A glutamate flanked by leucine and histidine side chains marks the chosen site on the target, an N-acetylmuramoyl-L-alanine amidase. Around it lie loops rich in small residues and several arginines.

The target sequence is: MRTIIITAGHSNTDPGAVGNGATEAAVVTEFRNLLAASLRARGVEPITDGQGAVNLPLRDAIRLITPGAVAVEFHCNAGPASATGVETLSQDRHMALGRALTGAVSAVLGIRDRGAKPEGSGQHQRLGFVQAGGIILELFFISNADDLARYQESKEALADRIADVLIAAAA

The starting design, an 82-residue minibinder, is: MKYKKDLKKFAKKAVKLLKEIGYPYVESTKNFLSTLIDETDDVEEIKLNIGELLYKFDKIEDNKELSEKLVKELDEIYDSIE

Co-folded model of the target and the binder:
């Protein structure tokens, strides 16, 4: 089984996007912790960028990535209140896993599947985590109250489903 | 450091423009750029974090003029960092 690496975007000093009474950093740190617990319940020990409220600075999170690993960093999108859905960003070789991740999130949360996007789509060439071979997963739009509510209602089930996707990809 | 002066000037402009349209990135941009300007001299960490911010500005889908302006200006600062 290939190594599974999971990281939370941002840090204790960088809240990320803010919306609807939540911060991106708090949401994705919680999800990283839920997902780590789901993986361990399945007998899989992930490499993580921290536990509890702690995560690594971006450079140290990138240094966790080894060749052949399955590496995912969690983020939330932000935009107008009506913007919705899940997407991934990765190098071309990870697009199939990206689509599996967006499909899983869409199925569990009932939000729009915005799909997997390649590294060359927009101003993404300077993203260190993607350059190192990781996948950025934008779970939902924190600026959309319905997206956030659906996440809060189903976050444990989402962690279980994403754990299954990652284990299958790492097999 | 010239890039830190450029970042400070950029930050003031970006925060003002983002506030005018009510985007949820206003506070994160303000805090993020303040941290870079004031709290670290690690060039690699600074460049990686600017890359993340460029990505966030590119995601301003309903105001392409503002998105392109912020991305262009920040990308020029990125290229100036040695």

Nothing here is measured in a laboratory: the structures are predicted, and each effect is judged from the computed interface. Every mutant is built on and compared with the current lead, initially the starting design. Substituted residues always belong to the binder.

## Mutant 1

When introduced together, aspartate in place of Ser28 and tryptophan in place of Glu44 impair predicted binding. In the lead, Ser28 hydrogen-bonds to the backbone of target Gly16, and Glu44 rests against target Arg59. The mutant cannot be placed reliably, so neither substitution can be singled out.

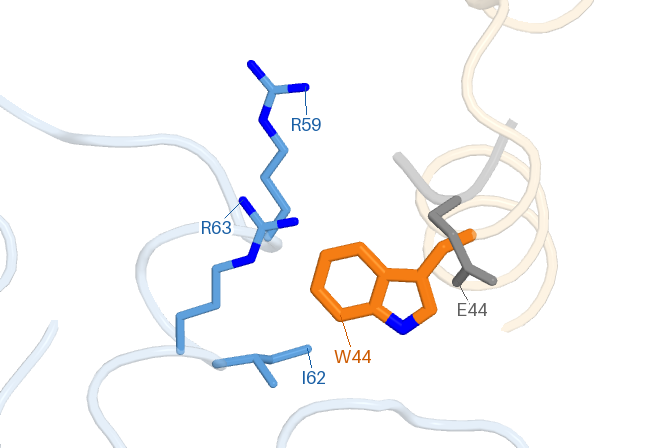
Tryptophan in place of Glu44 near target Arg59, Ile62 and Arg63, with the old side chain gray, the new orange and target residues blue. Each close-up shows one of several predicted models, with close polar atoms joined by dashes; the description keeps to bonds found in a majority of the models.

## Mutant 2

The variant with glutamate in place of Lys59, arginine in place of Glu61 and glutamate in place of Asp79 loses predicted affinity. The original residues form salt bridges with target Glu87, Arg114 and Arg126, respectively. No dependable complex emerges, but the charge reversals plausibly turn attraction into repulsion.

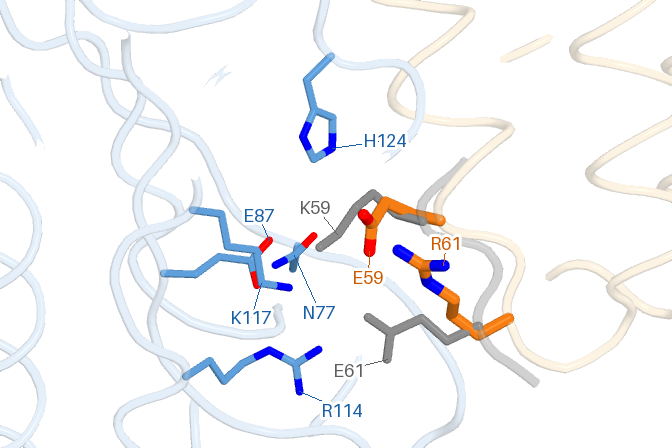
Glutamate in place of Lys59 and arginine in place of Glu61, near target Glu87 and Arg114.

## Mutant 3

With isoleucine in place of Glu52 and serine in place of Lys59, modelled binding is greatly reduced. Removing Glu52 should relieve repulsion from target Glu73, but serine cannot keep the salt bridge to target Glu87. The mutant's placement is too uncertain to separate these effects.

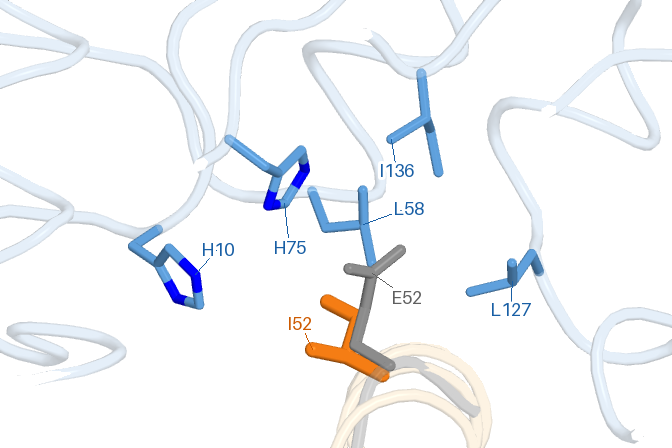
Isoleucine in place of Glu52, overlaid on the lead's pose near target His10, Leu58 and His75.

## Mutant 4

Were the binder to take on tryptophan in place of Glu44, arginine in place of Leu54 and isoleucine in place of Tyr55, a large loss of binding would be expected. Tyr55 nestles among target Leu89, His124 and Leu127 and hydrogen-bonds to target Glu138, a bond isoleucine cannot make. The new arginine may also repel target Arg126, although no reliable structure confirms this.

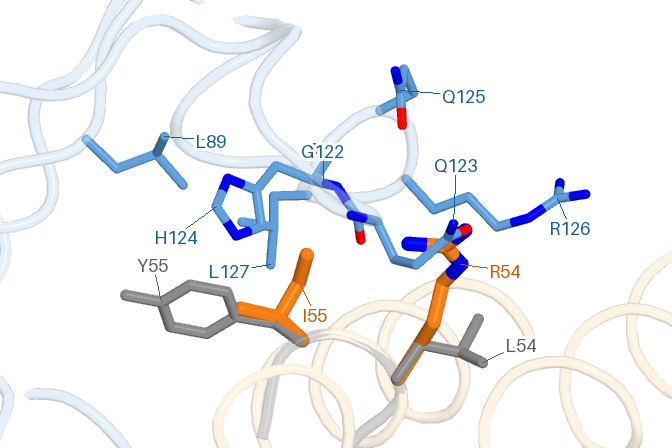
Isoleucine in place of Tyr55 and arginine in place of Leu54, overlaid on the lead's pose near target Leu89 and Arg126.

## Mutant 5

Once asparagine in place of Thr35 and methionine in place of Leu48 are in the sequence, predicted affinity is lower. Position 35 has no lasting target contact either way. Methionine keeps leucine's contacts with target Leu58 and Ile62 but loses Arg59, and hydrogen bonds to target Gly16 and Ala78 disappear elsewhere, suggesting an altered fit.

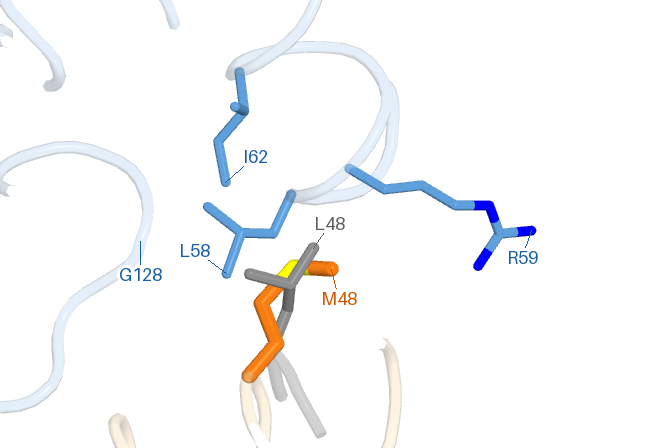
Methionine in place of Leu48, near target Leu58, Arg59 and Ile62.

## Mutant 6

Lysine in place of both Glu45 and Leu48 appears highly detrimental to predicted binding. Both original residues touch target Arg59, and Leu48 also covers target Leu58 and Ile62. The complex becomes uncertain, perhaps because positive charges suit neither the arginine nor its hydrophobic neighbors.

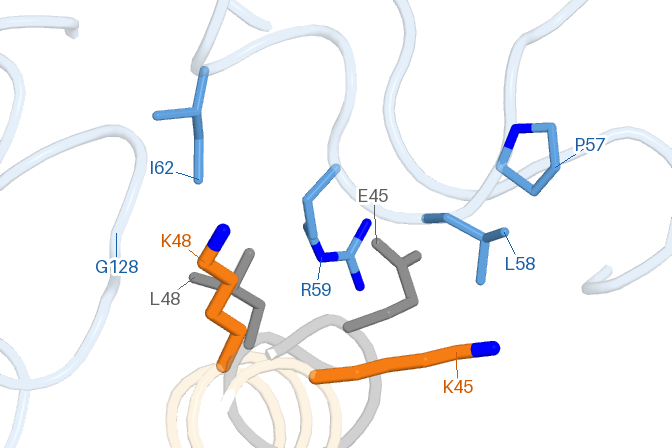
Lysine in place of Glu45 and Leu48, near target Leu58, Arg59 and Ile62.

## Mutant 7

When introduced alone, valine in place of Phe32 improves predicted binding. Phenylalanine only grazes target Asp14, whereas valine settles against it. Binder Tyr25 gains a hydrogen bond to target Glu24, and binder Lys59 a salt bridge to target Glu138, although hydrogen bonds to target Gly16 and Ala78 are lost. The smaller side chain may let the binder reseat itself. This mutant becomes the current lead.

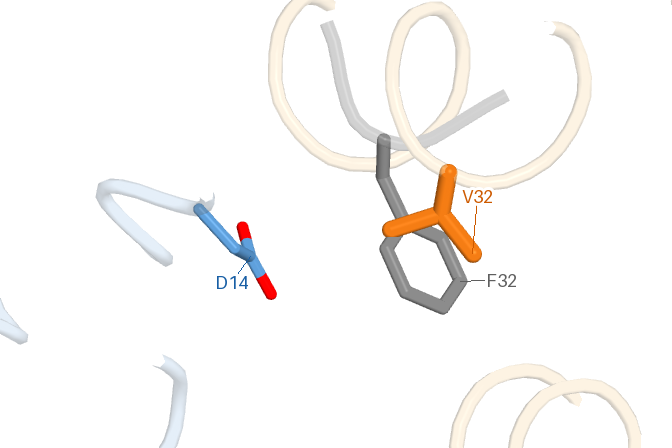
Valine in place of Phe32, beside target Asp14.

## Mutant 8

The variant with leucine in place of Tyr55 loses much of its predicted affinity. Tyrosine lies against target Leu89 and Leu127 while bonding to Glu138; with leucine, no trustworthy arrangement is found. Hydrophobicity alone seems insufficient without the ring's reach or its hydroxyl.

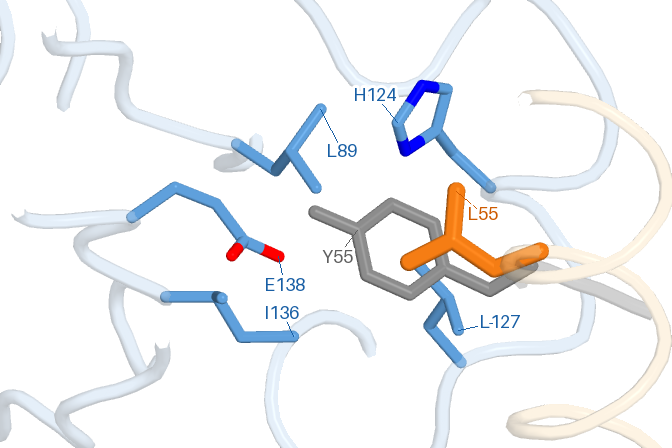
Leucine in place of Tyr55, near target Leu89, Leu127 and Glu138.

## Mutant 9

With valine in place of Pro24, alanine in place of Tyr55 and lysine in place of Asp62, computed binding is sharply reduced. Positions 24 and 62 keep their contacts. Alanine still touches target Leu127 but reaches neither Leu89 nor Glu138, making it the likeliest cause, consistent with mutant 8.

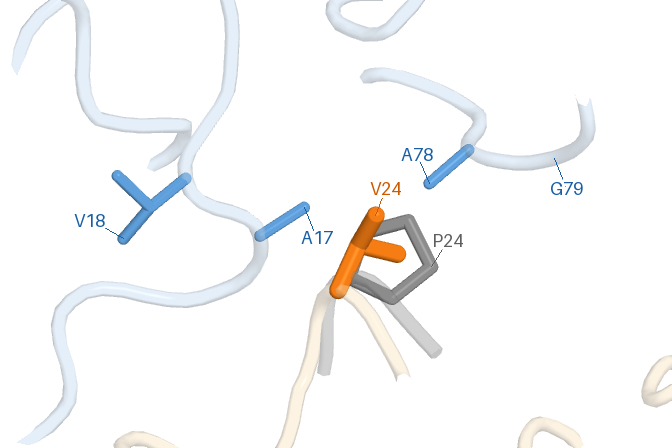
Valine in place of Pro24, near target Val18 and Ala78.

## Mutant 10

Were the binder to carry glutamine in place of Tyr25 and glutamate in place of Leu48, the predicted result would be far weaker binding. Glutamine trades hydrogen bonds with target Glu24 and Cys76 for one to the Val18 backbone. Glutamate leaves target Arg59 and Ile62 for Leu58, bringing charge to a hydrophobic surface. Either change could be costly.

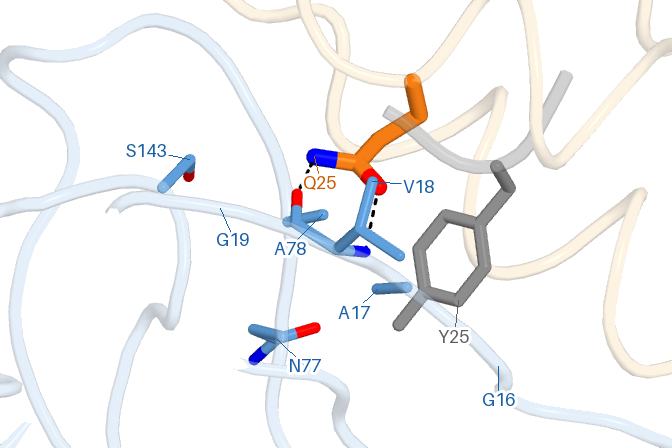
Glutamine in place of Tyr25, near target Ala17, Val18 and Ala78.

## Mutant 11

Once the sequence has phenylalanine in place of Tyr25, valine in place of Tyr55 and asparagine in place of Lys59, expected affinity is far lower. These remove the hydroxyls and charge that engage target Glu24, Glu87 and Glu138, which may explain why the model cannot settle on a complex.

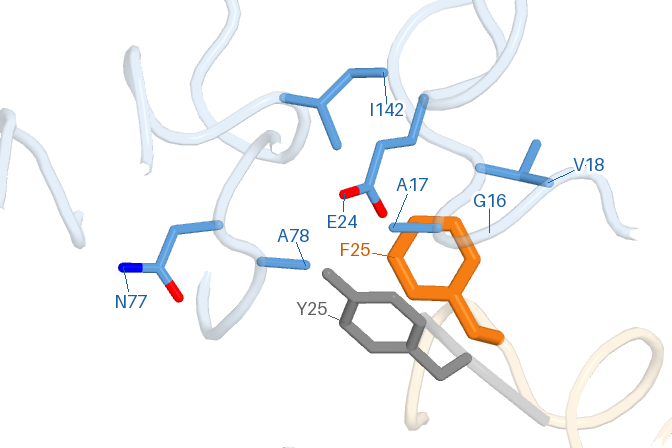
Phenylalanine in place of Tyr25, overlaid on the lead's pose near target Glu24 and Ala78.

## Mutant 12

Leucine in place of Pro24, isoleucine in place of Leu48 and leucine in place of Lys69 together appear beneficial to predicted binding. Leu24 retains the backbone hydrogen bond to target Val18 and contact with Ala78, and also reaches Ser143. Ile48 adds target Leu58 to Arg59 and Ile62, while position 69 makes no persistent contact. Fuller packing may account for the gain, and all three substitutions enter the current lead.

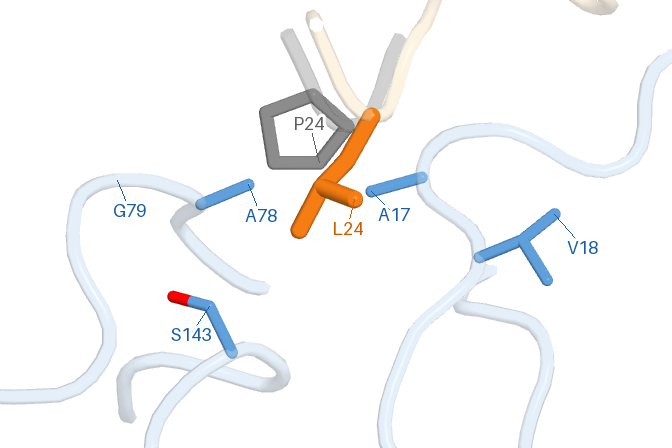
Leucine in place of Pro24, near target Val18, Ala78 and Ser143.

## Mutant 13

When introduced into this lead, proline in place of Leu24 and glutamine in place of Tyr25 severely impair modelled binding. Position 24 disengages, and glutamine touches only target Ala17, losing the bonds to Glu24 and Cys76. Since earlier leads accommodate proline, the missing tyrosine is the stronger suspect.

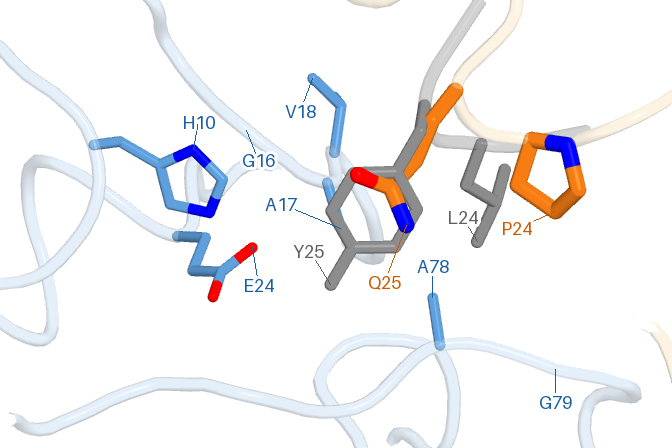
Proline in place of Leu24 and glutamine in place of Tyr25, near target Ala17, Val18 and Glu24.

## Mutant 14

The variant with aspartate in place of Glu45 roughly keeps its predicted affinity. The shorter side chain still touches target Arg59 but loses the salt bridge, which apparently contributes little. The current lead retains glutamate.

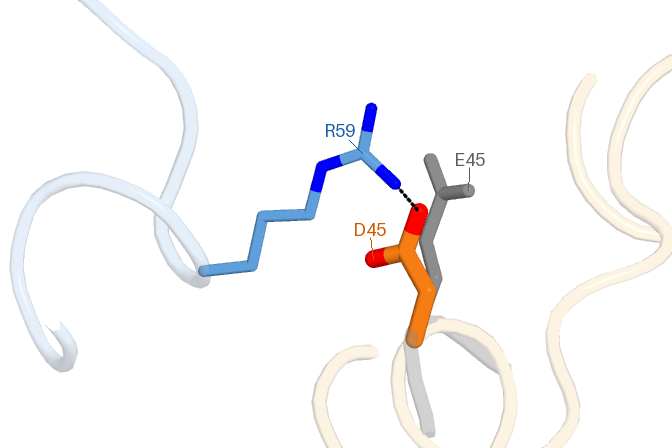
Aspartate in place of Glu45, beside target Arg59.

## Mutant 15

With methionine in place of Tyr25, asparagine in place of Leu54 and glutamine in place of Asp79, predicted binding is greatly reduced. Methionine cannot reproduce tyrosine's hydrogen bonds, and glutamine cannot form Asp79's salt bridge with target Arg126, which Leu54 only brushes. Without a reliable complex, these explanations remain tentative.

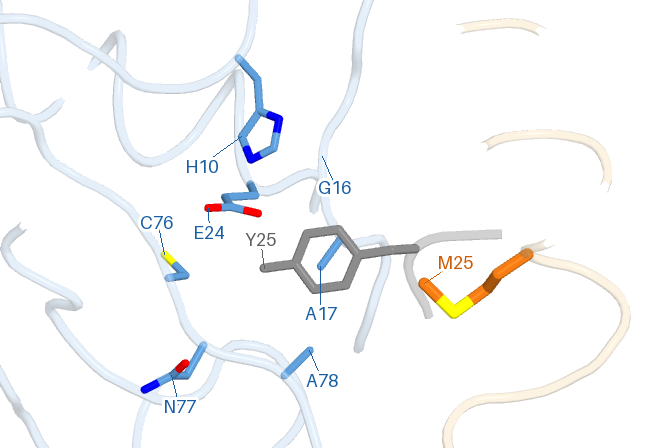
Methionine in place of Tyr25, overlaid on the lead's pose near target Glu24 and Cys76.

## Mutant 16

Were the binder to take on tryptophan in place of Glu44 and asparagine in place of Asp75, improved binding would be expected. Tryptophan gives up a salt bridge with target Arg63 and spreads across Arg59, Ile62 and Arg63. Asn75 holds target Arg126 by a hydrogen bond instead of a salt bridge, and binder Asp42 loses its bridge to target Arg59.

Broader packing may outweigh the lost ion pairs. Mutants 1 and 4 carry the same tryptophan, however, so their other substitutions or their different parent presumably explain the contrast. Both substitutions join the current lead.

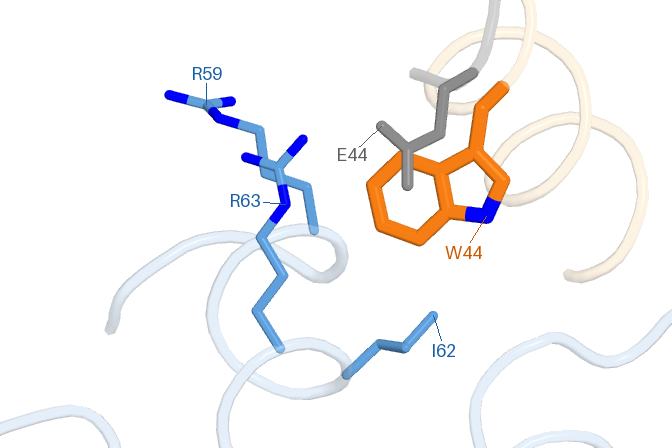
Tryptophan in place of Glu44, near target Arg59, Ile62 and Arg63.

## Mutant 17

Once asparagine is in place of Asp58, computed affinity is essentially unchanged. Aspartate touches target Gln123 and hydrogen-bonds to its backbone, whereas asparagine makes no stable contact, suggesting that this interaction is dispensable. The substitution is not retained.

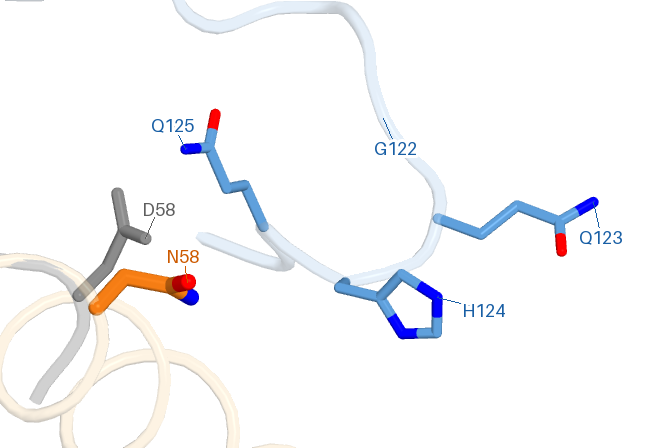
Asparagine in place of Asp58, near target Gly122, Gln123 and His124.

## The resulting design

Mutant 16 is the best design overall, with far better predicted binding than the start. It carries the new residues Leu24, Val32, Trp44, Ile48, Leu69 and Asn75.

Its sequence is: MKYKKDLKKFAKKAVKLLKEIGYLYVESTKNVLSTLIDETDDVWEIKINIGELLYKFDKIEDNKELSELLVKELNEIYDSIE

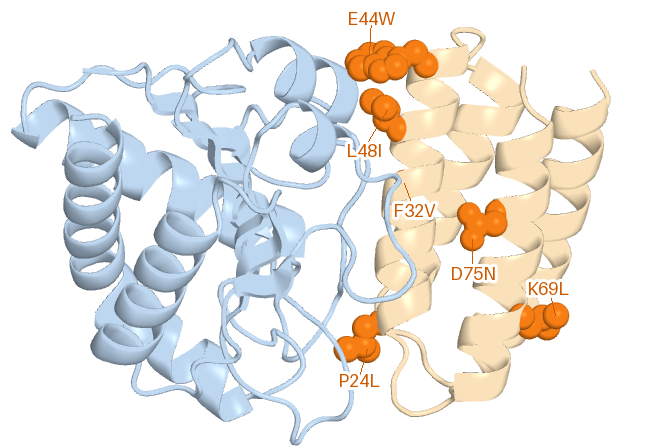
The final complex, with the target pale blue, the binder pale orange and side chains that differ from the start as orange spheres.

The predictions favor tyrosines at binder positions 25 and 55, which combine ring packing with hydrogen bonds to target Glu24 and Glu138, respectively. Every mutant replacing either fares far worse, although only Tyr55 is tested alone. They also favor complementary charges, with binder Lys59 facing target Glu87 and Glu138, binder Glu61 facing target Arg114, and binder Asp79 facing target Arg126, on the evidence of combined substitutions.

For packing, valine is preferred to phenylalanine at binder position 32. Leucine at 24, tryptophan at 44 and isoleucine at 48 extend the contact surface, though none is individually shown to help. Positions 45 and 58 tolerate conservative changes. The predictions argue against removing either tyrosine, giving up the positive charge at 59, or placing a charge of either sign at 48.